The surface that this nanobody covers on its target, a bacterial DUF4145 domain-containing protein, is almost entirely helical. It is rich in lysine, arginine and acidic side chains, with nonpolar patches among them.

Target sequence: MWKASYAMLRLRFYDASLVLLRKLIETLIIELFEKHKEQDKIKDPKTQNFYFLSDLISCLLAETRSWSISRNAQKALPEIKKYGDLSAHNRRFNARKPDLDKLKSDIRIVIEELVHLTF

Starting nanobody: QVQLQESGGGLVQAGGSLRLSCAVSGSNISIQAMGWYRQAPGKQREFVASILDTGITRYRDSVKGRFTISRDNAKNTVYLQMNSLKPEDTAVYYCNALVLRLDENYGLYDYWGQGTQVTVSS

Co-folded model of the target and the binder:
Amino acid sequence: MWKASYAMLRLRFYDASLVLLRKLIETLIIELFEKHKEQDKIKDPKTQNFYFLSDLISCLLAETRSWSISRNAQKALPEIKKYGDLSAHNRRFNARKPDLDKLKSDIRIVIEELVHLTF
Amino acid sequence: QVQLQESGGGLVQAGGSLRLSCAVSGSNISIQAMGWYRQAPGKQREFVASILDTGITRYRDSVKGRFTISRDNAKNTVYLQMNSLKPEDTAVYYCNALVLRLDENYGLYDYWGQGTQVTVSS
């Protein structure tokens, strides 16, 4: 059942813009922390707002031992964080095509893992 | 190849202070998180404090307000400033690092120091 839903999710992700995929990753990380009742770890204690993608990924990686995050996701998460930071701070940043293909692959790996861990 | 070296432990009277240090050595690494755990005789190792590469800190409730974790990214070194020490803080303190290796063994690895003894006398 989940593998059929997973395959359908993968097909939809191929066509999505990077902006929508980043937002999906943020949402999935938040839902995973909420499933574990650990959402206080991903909120700024002063504002009570959820952290942005870079901080969310760092918080998620810190839970690697606790939540059995797959090895492939552990390798992909730092790469997504790296490109997210570059895009956010440099509007003129232009990734080369092989770098974009790698990024989309890493995004797919992470989204698939987060869906698996959450649902 | 990746090694953690703790220092700064010792004997101190209750109410005193100690500062622990932990340096991570290794080439082609990126530190994602660093922290401290402790183990008292006959007890399980327990979380004390951590700091993420983004600067987010976390503390065990029993040390919050007394202990401060900080880091020097240039030196790959984490510090634990321990104030208002109590006899129940007596333990071996272990440094921990979550390290992204950037070499041919690319991946995320957990490393531990060998521990430094902290003894708080009444």

Residues are numbered sequentially along each chain, not by an antibody scheme. The nanobody's CDR2 lies mainly against target residues Y51 to C59, while CDR3 extends across L61 to E79. All structures and outcomes here are computed, so statements about binding are a model's predictions and not measurements. Each edit is made to the nanobody and judged against the working design, the best one so far.

## Design 1: L100A

L100, in CDR3, rests against target P78, and this edit trims it to a methyl group. The result is a large predicted loss, and the model cannot place the nanobody reliably. Alanine is probably too short to cover the nonpolar proline ring. L100 stays.

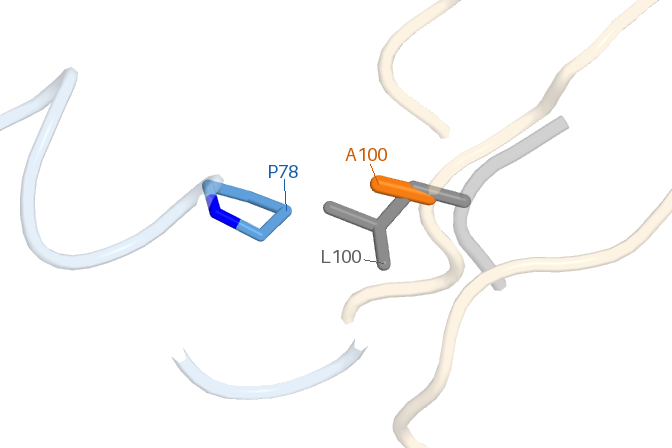
The L100A edit beside target P78, with the old side chain in gray, the new one in orange and the target in blue. The close-ups each come from a single predicted structure, whose polar contacts are dashed; some don't hold up in repeat predictions, and the text doesn't count them.

## Design 2: S30E

S30 lies in CDR1 and has no steady contact with the target. Glutamate here is predicted to be beneficial, and S30E enters the working design. E30 makes no steady contact either, so contacts do not explain the gain, although longer-range attraction to the target's lysines is possible.

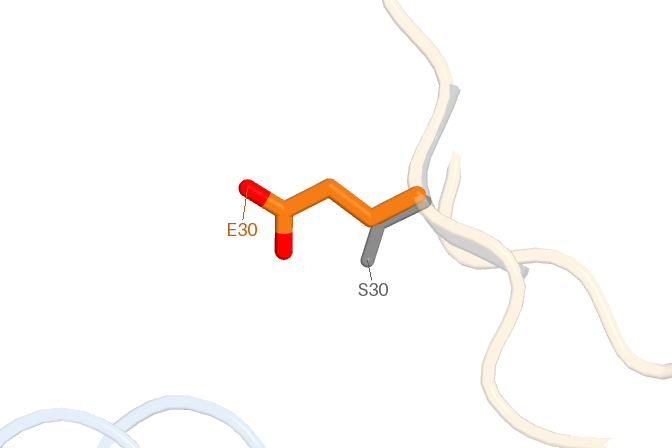
The S30E edit, with no target residue close enough to be drawn.

## Design 3: D110W

D110, in CDR3, forms a salt bridge with target R65. Replacing it with tryptophan is predicted to be deleterious. W110 lies against target A62 and R65 and hydrogen-bonds to T64, but these contacts apparently do not repay the lost charge pair. D110 is retained.

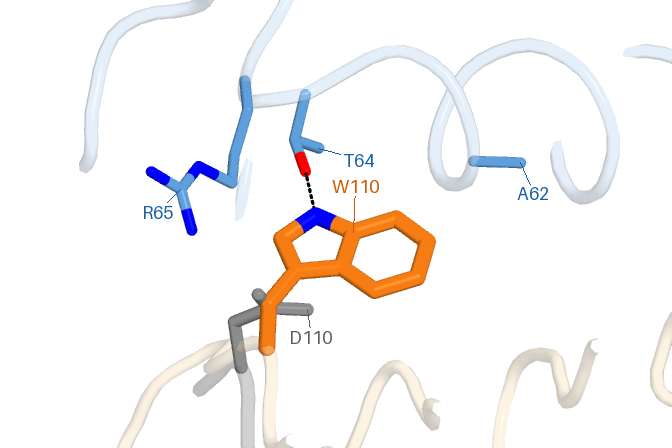
The D110W edit with target A62, T64 and R65.

## Design 4: L108F

L108, in CDR3, touches target L61 and Q74, and its backbone hydrogen-bonds to R71. Phenylalanine brings a large predicted loss, with no dependable binding arrangement. The site may be shaped for leucine and accommodate a rigid ring poorly. The edit is dropped.

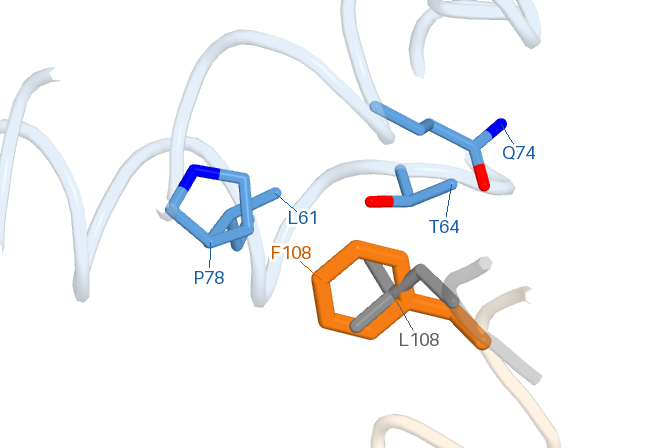
The L108F edit with target L61, T64, Q74 and P78.

## Design 5: D110Y

Tyrosine now replaces the aspartate that pairs with target R65. This is predicted to be strongly deleterious, and the nanobody's position becomes uncertain. Both aromatic replacements remove the negative charge, which is the likely common cause, though it does not explain why tyrosine fares worse. D110 remains.

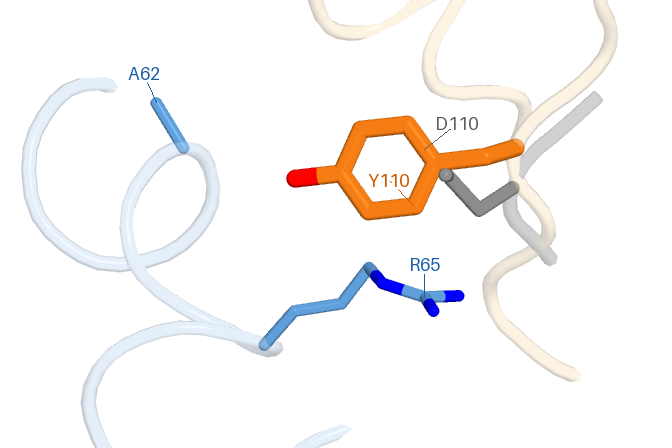
The D110Y edit with target A62 and R65.

## Design 6: L52I

L52, in CDR2, sits against target S58 and C59. Its isomer isoleucine gives a large predicted loss, and the model settles on no clear complex. Moving the branch closer to the backbone probably spoils a close fit, even though size and hydrophobicity are conserved. Leucine is kept.

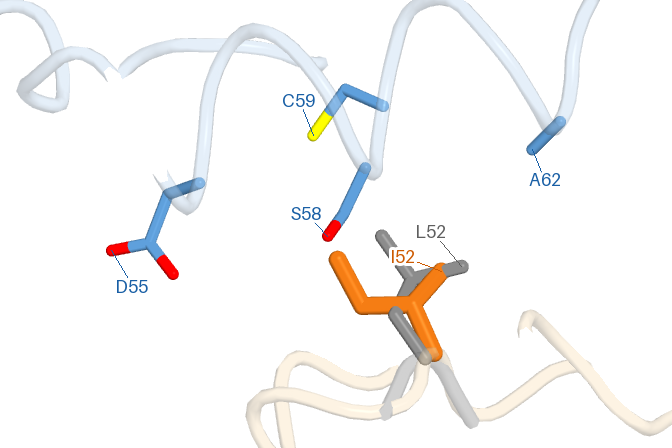
The L52I edit with target D55, S58, C59 and A62.

## Design 7: I56H

I56, also in CDR2, leans on target Y51 and D55. Histidine is predicted to be strongly deleterious and leaves the binding mode unresolved. A flat, polar ring seems a poor substitute for a compact, branched hydrocarbon. The working design is unchanged.

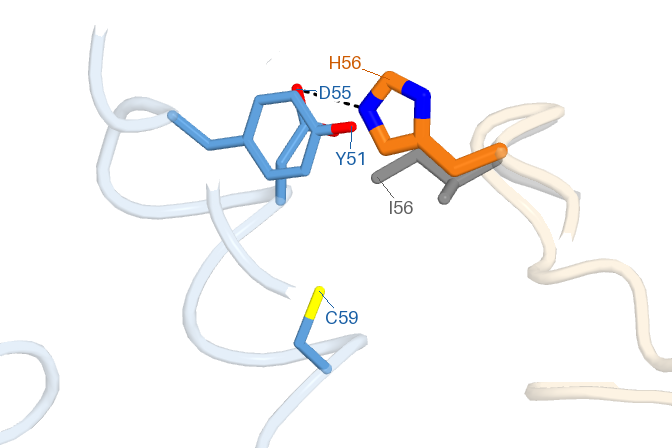
The I56H edit with target Y51, D55 and C59.

## Design 8: R58I

R58, in CDR2, lies along target K41 and hydrogen-bonds to its backbone. With isoleucine the predicted loss is large, and no reliable complex emerges. Isoleucine has neither arginine's reach nor its side-chain hydrogen-bond donors, which probably accounts for the result. R58 stays.

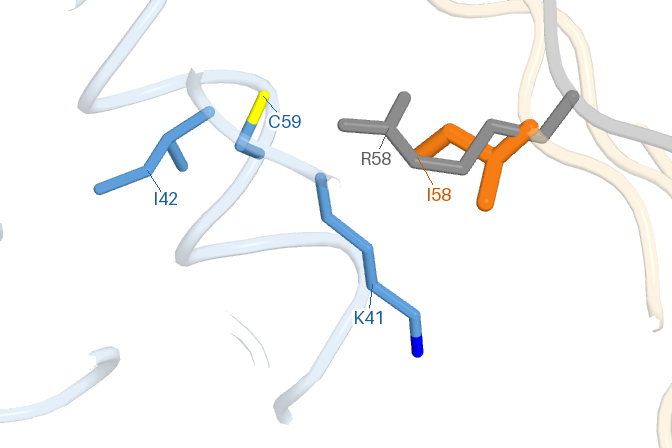
The R58I edit with target K41, I42 and C59.

## Design 9: G107T

G107, in CDR3, only grazes target R71 and K75. Threonine here is predicted to be strongly deleterious, and the model cannot position the nanobody with confidence. There may be no room for a side chain, or the loop may need a backbone conformation that favors glycine. The edit is discarded.

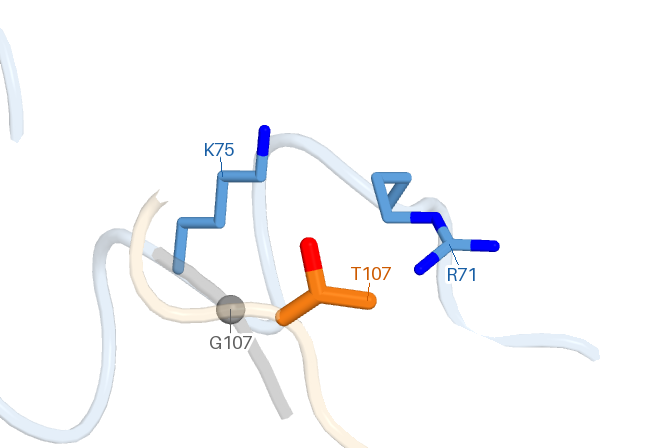
The G107T edit with target R71 and K75.

## Design 10: L100F

The CDR3 leucine that meets target P78 now becomes phenylalanine. The outcome is a large predicted gain, and L100F joins S30E in the working design. F100 keeps the contact with target P78 and extends to K75 and E79, while nanobody Q32 comes to rest on target L61. Together with the alanine result, this suggests that the patch rewards broad nonpolar coverage. An aromatic face suits both a proline ring and the hydrocarbon stems of charged side chains.

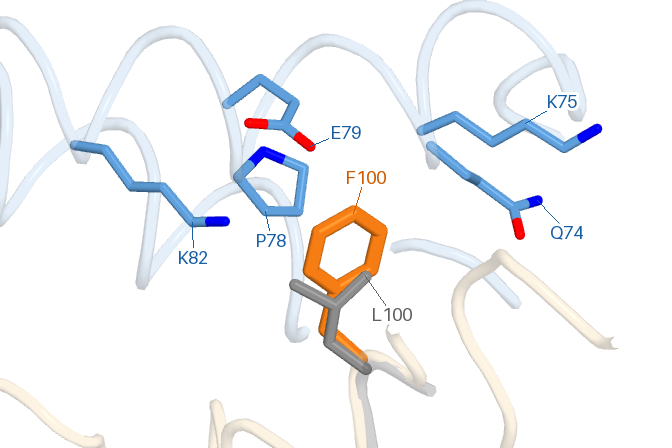
The L100F edit with target Q74, K75, P78, E79 and K82.

## Design 11: I56M

Methionine replaces the isoleucine lying against target Y51 and D55. A large predicted loss follows. M56 keeps both contacts and reaches target C59, but nanobody T54 loses its hydrogen bond to target D55, and F100 loses touch with target E79. The longer side chain may shift how the whole nanobody sits. As with histidine, isoleucine's shape appears hard to replace, and I56 is retained.

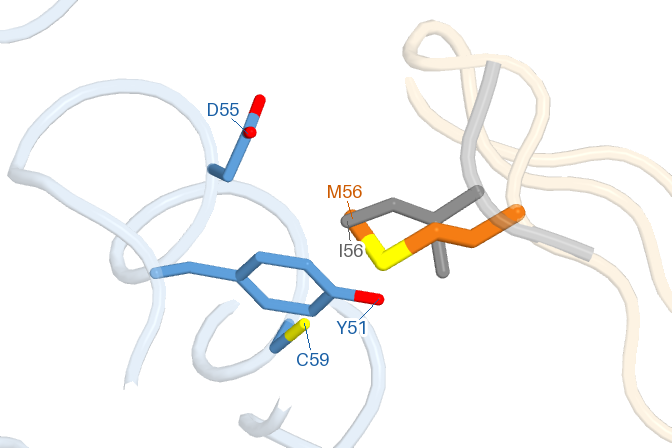
The I56M edit with target Y51, D55 and C59.

## Design 12: D53M

D53, in CDR2, hydrogen-bonds to target S58 and forms a salt bridge with K81. Methionine is predicted to be strongly deleterious, with no well-defined placement on the target. An uncharged, largely nonpolar side chain probably leaves both polar partners unsatisfied. D53 remains.

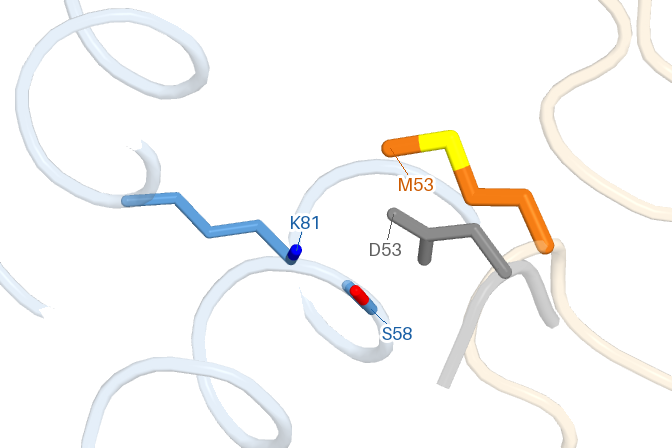
The D53M edit with target S58 and K81.

## Design 13: L98T

L98, in CDR3, makes a hydrophobic contact with target L61. Changing it to threonine gives a predicted loss. T98 has no steady contact with the target, presumably because it is too short and polar to cover L61. The edit is not carried forward.

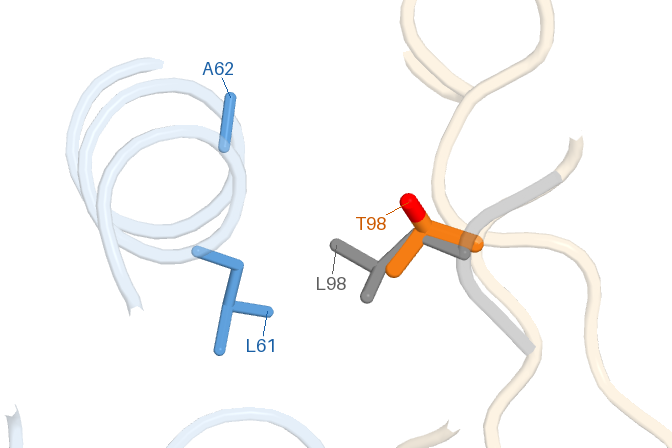
The L98T edit with target L61 and A62.

## Design 14: Y106R

Y106, in CDR3, lies against target K75 and hydrogen-bonds to E79. Arginine is predicted to be deleterious. R106 forms a salt bridge with target E79, but it gives up the K75 contact and brings positive charge close to K82. These costs likely outweigh the new pairing, and Y106 is kept.

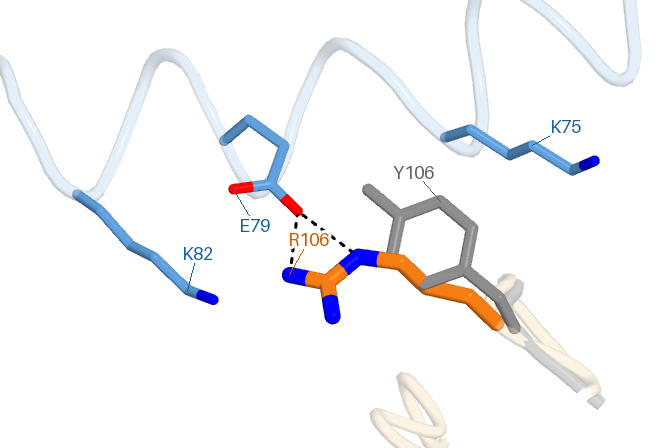
The Y106R edit with target K75, E79 and K82.

## Design 15: R58E

In the current working design, R58 contacts target K41 and also forms a salt bridge with E63. Reversing its charge causes a large predicted loss, and the complex is no longer modelled with confidence. Glutamate cannot donate the hydrogen bond to the K41 backbone and would probably repel E63. With the isoleucine result, this points to a need for a long, positively charged donor. R58 stays.

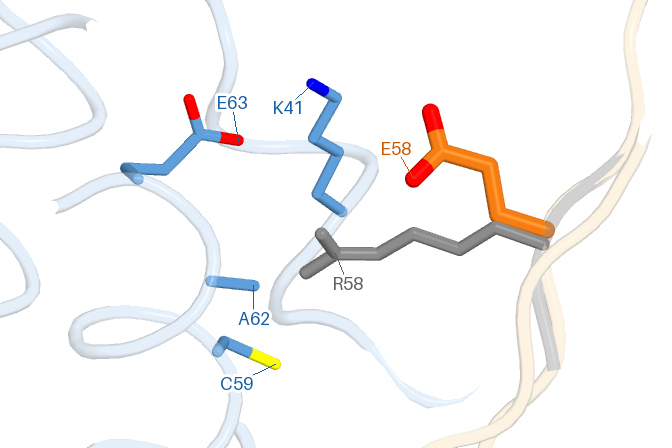
The R58E edit with target K41, C59, A62 and E63.

## Design 16: L108I

Isoleucine replaces L108, which touches target Q74 and makes a backbone hydrogen bond to R71. The edit is predicted to be deleterious. I108 still touches target Q74 and adds P78, but the hydrogen bond disappears, as does the contact of nanobody F100 with target K75. Branching near the backbone may displace the loop, so leucine's shape again seems to matter. L108 is retained.

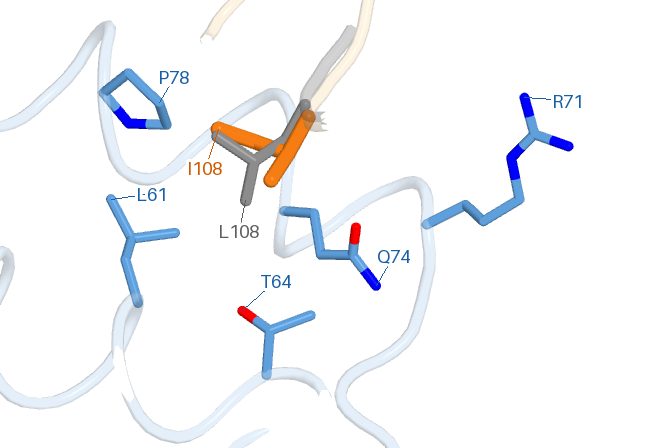
The L108I edit with target L61, T64, R71, Q74 and P78.

## The resulting nanobody

The best design overall is S30E/L100F, a large predicted gain over the start, with a confidently modelled interface.

Final sequence: QVQLQESGGGLVQAGGSLRLSCAVSGSNIEIQAMGWYRQAPGKQREFVASILDTGITRYRDSVKGRFTISRDNAKNTVYLQMNSLKPEDTAVYYCNALVFRLDENYGLYDYWGQGTQVTVSS

In this complex, nanobody E30 forms a salt bridge with target K82, which was not seen when the edit was first made. Nanobody Q32 also hydrogen-bonds to target K81.

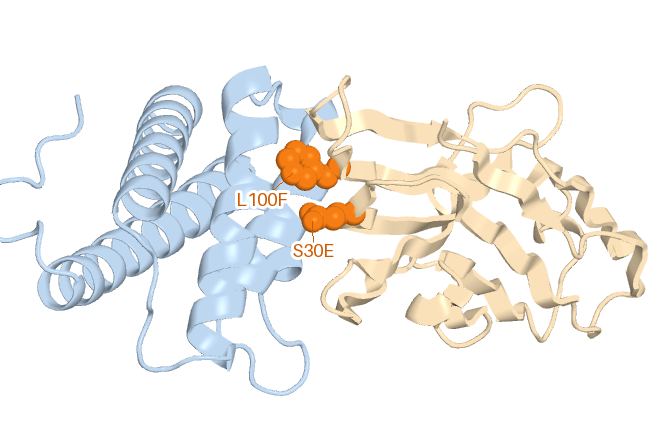
The whole final complex, with the target in pale blue, the nanobody in pale orange and the side chains that differ from the start as orange spheres.

## What this target wants from a binder

The predictions favor nonpolar contacts of well-matched shape, framed by complementary charges. In CDR3, that means a broad aromatic side chain at 100 over target P78, leucine at 98 against L61, leucine at 108 against Q74, tyrosine at 106 beside K75 and E79, and glycine at 107. In CDR2, it means leucine at 52 against target S58 and C59, and isoleucine at 56 against Y51 and D55.

The preferred charges are aspartate at 53 for target K81, aspartate at 110 for R65, arginine at 58 for E63 and the K41 backbone, and glutamate at 30 near K82. The predictions argue against trading salt bridges for bulk, shortening the side chains at 98 and 100, or placing positive charge near target K82. They also disfavor seemingly conservative swaps at 52, 56 and 108, where shape appears to count for more than hydrophobicity alone.